Side-chain changes in a minibinder directed at PurQ

The target was PurQ from Methanothermobacter thermautotrophicus, a subunit of the purine biosynthesis enzyme phosphoribosylformylglycinamidine synthase. Its site was formed by several loops and parts of neighbouring helices and strands, and the binder was a helical protein of 72 residues. All structures and effects on binding were computed, not measured.

Target sequence: MRVGVIRFPGSNCDRDVHHVLELAGAEPEYVWWNQRNLDHLDAVVIPGGFSYGDYLRAGAIAAITPVMDAVRELVREEKPVLGICNGAQILAEVGLVPGVFTVNEHPKFNCQWTELRVKTTRTPFTGLFKKDEVIRMPVAHAEGRYYHDNISEVWENDQVVLQFHGENPNGSLDGITGVCDESGLVCAVMPHPERASEEILGSVDGFKFFRGILKFRG

Starting binder sequence: MRIEEINALVEKVKAEGSMAAVQQFVAYLHEQRIGKDDPNVQDSLEVALTEPNLEWGAWNLKIEALRALQRQ

Predicted structure:
Amino acid sequence: MRVGVIRFPGSNCDRDVHHVLELAGAEPEYVWWNQRNLDHLDAVVIPGGFSYGDYLRAGAIAAITPVMDAVRELVREEKPVLGICNGAQILAEVGLVPGVFTVNEHPKFNCQWTELRVKTTRTPFTGLFKKDEVIRMPVAHAEGRYYHDNISEVWENDQVVLQFHGENPNGSLDGITGVCDESGLVCAVMPHPERASEEILGSVDGFKFFRGILKFRG
Amino acid sequence: MRIEEINALVEKVKAEGSMAAVQQFVAYLHEQRIGKDDPNVQDSLEVALTEPNLEWGAWNLKIEALRALQRQ
């Protein structure tokens, strides 16, 4: 299973994603933002963790990069795509998942452990969880607040992936902090599963996101 | 114990929002020789000392430091 790890300038979590994909038994490969051909890949992960001040709006910049044209081709080929944190913002900005992630209700950086409820399990990334399983993963963002102008549609189409369990740290509508497209193959999550995949870091709950990719055969 | 101390030092950065707290975390890593020869820890250490978002920088350094402990 060859999995592309997209690198944008200023990304910090690309190494984390590469590391966890190796632990899961995948074949991770770094893919730079200016690459145009990803046909050899079976899946793609768009990491986040952009350095403060390096990007004004990651999604807008990403929309004009060659690698995102290639990602759209992978989506048309029905290959799994996961966006994490800034990667989730990019997927929403380019319209590959419903809604947007905008400035937190209290506009400051929010770095903390959160408890999350797994909603839809029909995605490659959530197929190893039980619906409504409560998991523990960290968030680290200033623009994690989910918004959609017709939120009931997102629920009715079974497109909610992660929901805050209990405290809503950023004002996301309905506590939504992860969504997928109608197919379930394109997933955008604000919490960091790549930093909740090793016991020494404080949780292994995120590991199943990466193991789930390996079980996907289309 | 070292894992607990690293976590506590990062929480101190979050609570205080000060470079003094970041420097205290860095000093602890030096004293304990955590990641001394690990280029990822050393890169993250330099970033933590210069990153305007002190909490983000400390968190990144924590991740690399904890992984380095696992390898020791």

The site included nonpolar target residues (F109, C111, P138, A140, I200, L201) and charged ones (R15, D16, R195, E198), across which the binder laid its fourth helix. Each trial altered the best design so far, called the parent.

In trial 1, the E51P, W56Y and L69M substitutions were predicted to be roughly neutral for affinity. Binder W56, in the fourth helix, had rested against target N12, C13, G49, F109 and A140. Tyrosine kept only G49 and F109 but added a hydrogen bond to the G49 backbone, which may have offset its smaller ring. The other two positions hardly reached the target, and the parent was retained.

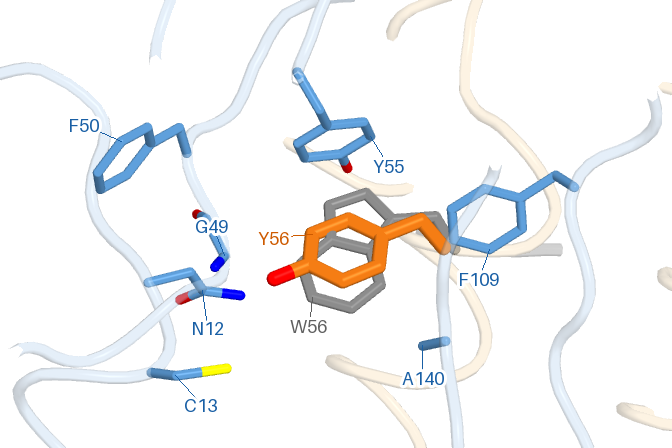
W56Y, with the old side chain in gray, the new one in orange and target residues, including N12, G49 and F109, in blue. Dashes in these pictures mark polar contacts in a single prediction; the text follows the consensus of the predictions, so the two can differ.

Taken together, I3V, V47F and K62Q in trial 2 were expected to give tighter binding, and this variant became the parent. In the binder's third helix, V47 had made no lasting contact, whereas the larger phenylalanine reached target N12. V3 still lay against target I200, and position 62 stayed off the interface. The added packing was a plausible cause, although no variant isolated it.

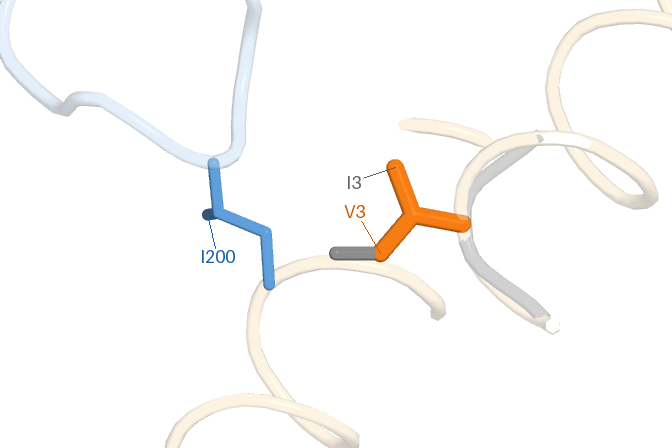
I3V beside target I200.

In trial 3, L45M, N60T and I63V were predicted to weaken binding, with some doubt, and were not kept. Within the fourth helix, T60 preserved the hydrogen bond to target R195, and V63 still met target R195 and L201. Position 45 made no contact. These local contacts did not explain the result, though elsewhere binder K14 lost its hydrogen bond to the backbone of target C111.

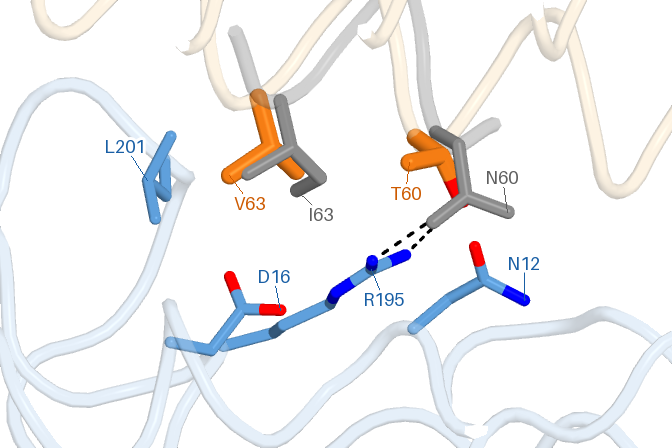
I63V and N60T with target N12, D16, R195 and L201.

Set against the parent, the E55I, W56D and A65V variant of trial 4 had inferior modelled binding and was discarded. Binder I55 packed more fully on target F109 and C111 than glutamate had, and V65 stayed clear of the target. Aspartate at 56, however, gave up target N12, G49 and A140, keeping only F109. A short, charged side chain was probably ill suited to a surface that a broad ring had covered.

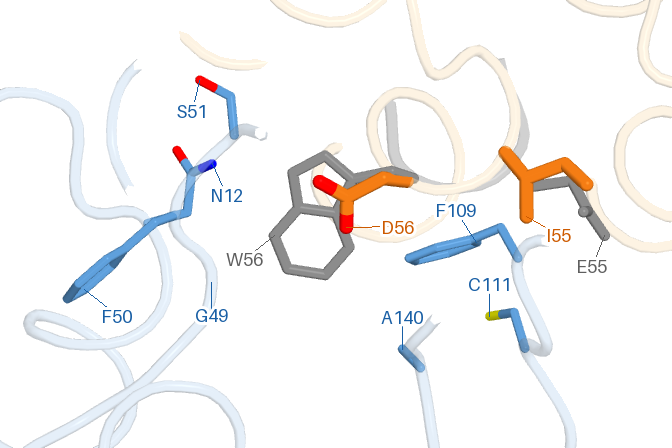
W56D and E55I with target N12, G49, F109, C111 and A140.

The predicted outcome of F47Y, N60T and I63V in trial 5 was a greatly destabilized complex, and the parent stood. The original residues had contacted target N12, R195 and L201. The variant could not be placed reliably on the target, so no particular contact could be blamed.

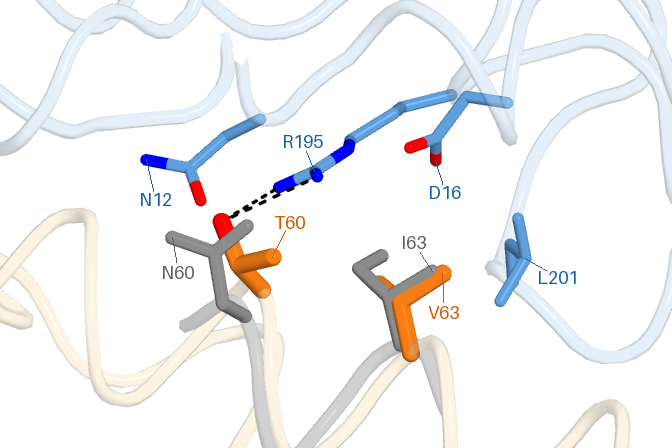
I63V and N60T near target N12, D16, R195 and L201.

The E51S, E55I and W56E substitutions of trial 6 sharply reduced predicted affinity and were rejected. No dependable model of the complex emerged. As in trial 4, an acid had replaced the binder's tryptophan, again suggesting that the surface around target G49 and F109 favored a ring over a carboxylate.

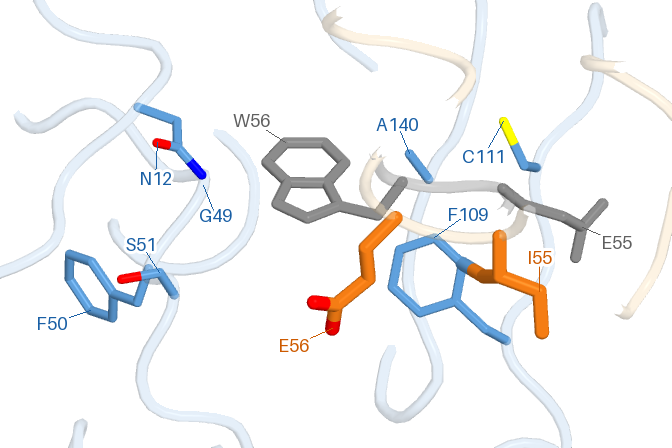
W56E and E55I with target N12, G49, F109 and C111.

The trial 7 variant, carrying binder changes A15R, N60S and I63V, was expected to bind far less tightly than the parent and was dropped. Binder A15 had lain off the interface, while N60 and I63 had both met target R195. The binding geometry was too uncertain to interpret, but changing positions 60 and 63 together had once more accompanied a decline.

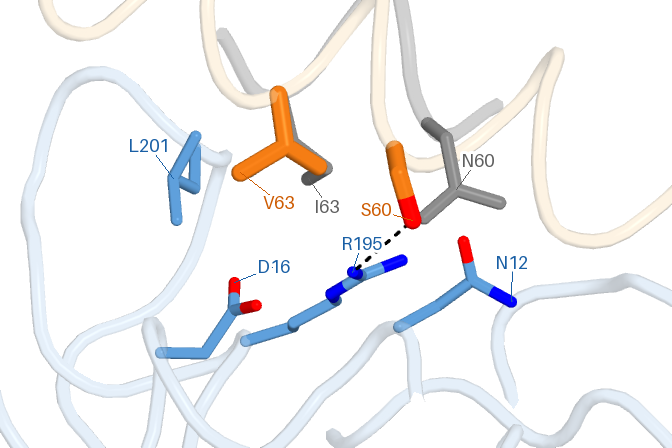
I63V and N60S with target N12, D16, R195 and L201.

In trial 8, E51V, W59Q and Q70F were predicted to weaken binding severely and were not adopted. Binder W59, in the fourth helix, had nestled among target C111, P138, A140, H192 and R195, and Q70 had touched target I200. A flexible, polar glutamine would probably fill the tryptophan's place poorly, although there was no trustworthy structure to show it.

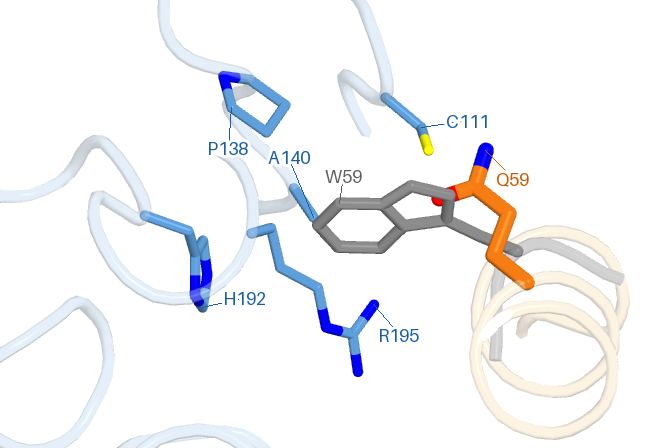
W59Q among target C111, P138, A140, H192 and R195.

Compared with the parent, the E55I, I63V and E64D variant of trial 9 showed superior computed binding and replaced it. Binder E55 had only grazed target F109 and C111, whereas isoleucine gave both a nonpolar partner. Binder E64 had sat near the like charge of target D16, and the shorter aspartate formed a salt bridge with target R15. V63 kept its predecessor's contacts. Better packing and charge pairing may both have contributed. Since E55I and I63V had also appeared in poorer variants, their effects could not be judged apart from their companions.

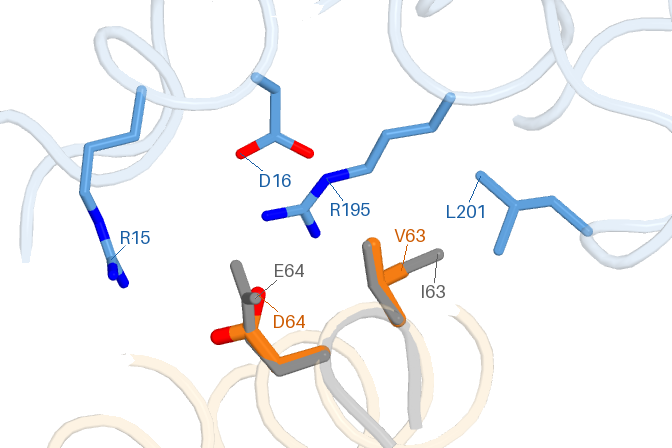
I63V and E64D with target R15, D16, R195 and L201.

The modelled outcome of V10F, H30R and Q70A in trial 10 was a slightly stabilized complex, and all three were carried forward. Near the end of the fourth helix, alanine met target I200 as glutamine had, so a long polar side chain seemed unnecessary there. F10, in the first helix, just brushed target C111, and binder R30 made no lasting contact. The contacts gave no clear reason for the small gain.

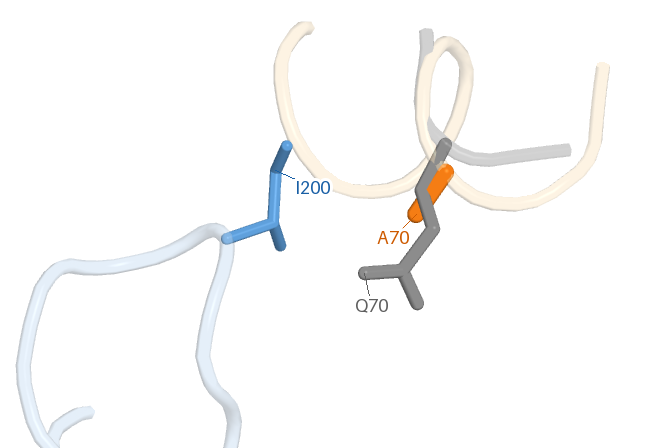
Q70A beside target I200.

The A15E, E51Y and W56F substitutions of trial 11 were about neutral for predicted affinity, leaving the parent in place. Binder F56 retained target N12, C13, G49 and F109 but lost A140, supporting the idea that other aromatic rings could serve here. In the binder's loop, Y51 exchanged a hydrogen bond to the backbone of target Y52 for packing against target S51. Binder position 15 remained out of contact.

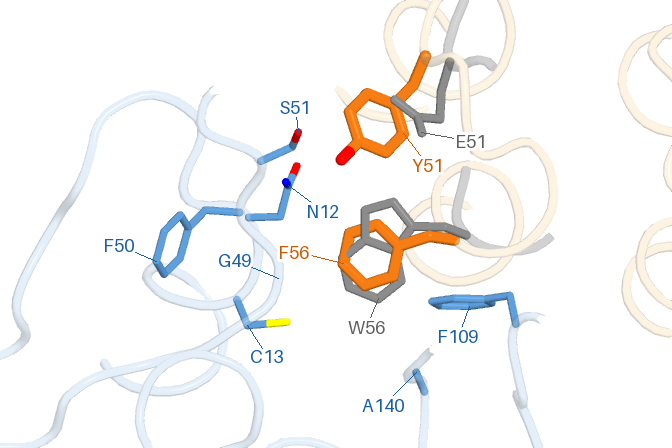
W56F and E51Y with target N12, C13, G49, S51, F109 and A140.

Together, F10Y, W56F and W59V in trial 12 were expected to loosen binding and were set aside. Valine at binder position 59 touched only target C111, abandoning P138, A140, H192 and R195. Because W56F had been tolerated in trial 11, and position 10 stayed marginal, the missing ring at 59 was the likeliest cause.

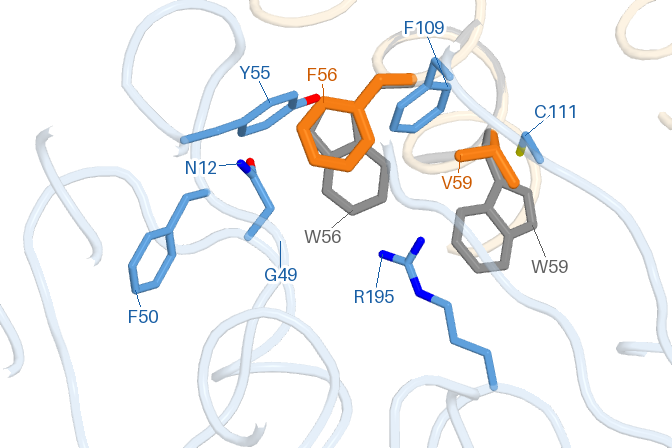
W56F and W59V with target N12, G49, F109, C111 and R195.

In trial 13, N40W, N53T and L66V were predicted to weaken binding, and the parent was kept. In the third helix, W40 lay against target R15 and H19 but lacked the asparagine's hydrogen bond to R15. Binder T53 still met target F109, although nearby I55 no longer did, and V66 still touched target I200 and L201. Either the lost hydrogen bond or thinner packing could have been responsible.

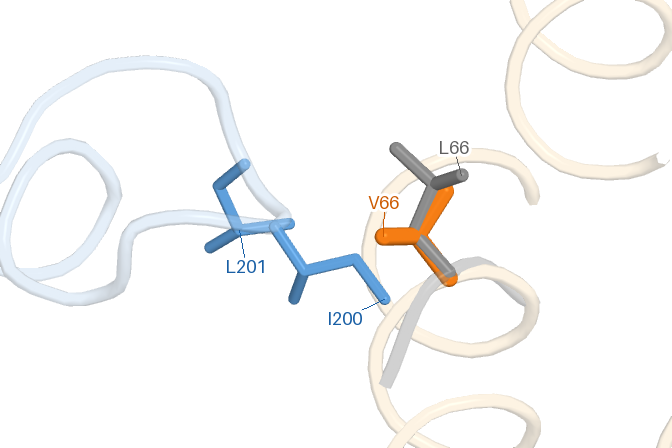
L66V with target I200 and L201.

Set against the parent, the W59F, N60T and Q62E variant of trial 14 was nearly indistinguishable in modelled binding and did not displace it. Binder F59 kept all of the tryptophan's partners except target H192, suggesting that a smaller ring could do what valine and glutamine had not. T60 maintained the hydrogen bond to target R195, and position 62 stayed away from the target. Binder T60 and V63 coexisted here without evident cost, so that pair was not unfavorable in every setting.

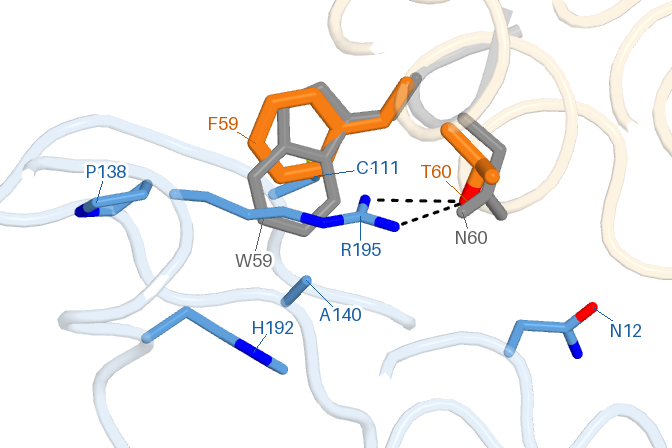
W59F and N60T with target C111, P138, A140, H192 and R195.

The predicted outcome of K14Y, E51T and R67K in trial 15 was a complex of about unchanged stability, and the parent remained. Binder Y14 kept the hydrogen bond to the backbone of target C111, packed against that residue and bonded to target Q112. K67 preserved the salt bridges to target D16 and E198 and touched L201, but lost arginine's contacts with H19 and the E194 backbone. T51 lost the bond to target Y52, and binder D64 its bridge to target R15. Gains and losses may have cancelled.

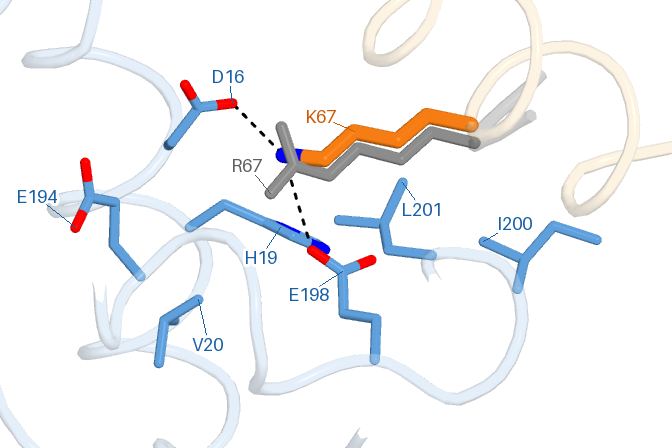
R67K with target D16, H19, E194, E198 and L201.

The best design was therefore that of trial 10, which combined I3V, V10F, H30R, V47F, E55I, K62Q, I63V, E64D and Q70A. Its interface was modelled with confidence, and its predicted binding was far better than that of the start.

Final binder sequence: MRVEEINALFEKVKAEGSMAAVQQFVAYLREQRIGKDDPNVQDSLEFALTEPNLIWGAWNLQVDALRALARQ

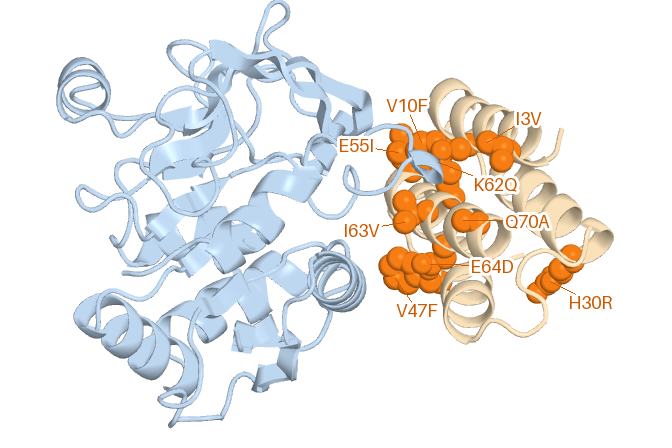
The final complex, with the target in pale blue, the binder in pale orange and side chains that differ from the start as orange spheres.

Overall, the predictions favored an interface carried by the binder's fourth helix, with aromatic rings at 56, against target G49 and F109, and at 59, against target P138, A140 and R195. Tryptophan served at both, with phenylalanine tolerated at either and tyrosine at 56. The preferred designs placed nonpolar side chains at 55, facing target F109 and C111, and at 63, 66 and 70, along target I200 and L201. They had a hydrogen-bonding residue at 60 for target R195, aspartate at 64 for target R15, and a positive charge at 67 for target D16 and E198. Binder K14, N40 and F47 added contacts from other helices. The predictions argued most clearly against acids at 56 and small or polar replacements for the ring at 59, although each preference was inferred from changes made in groups.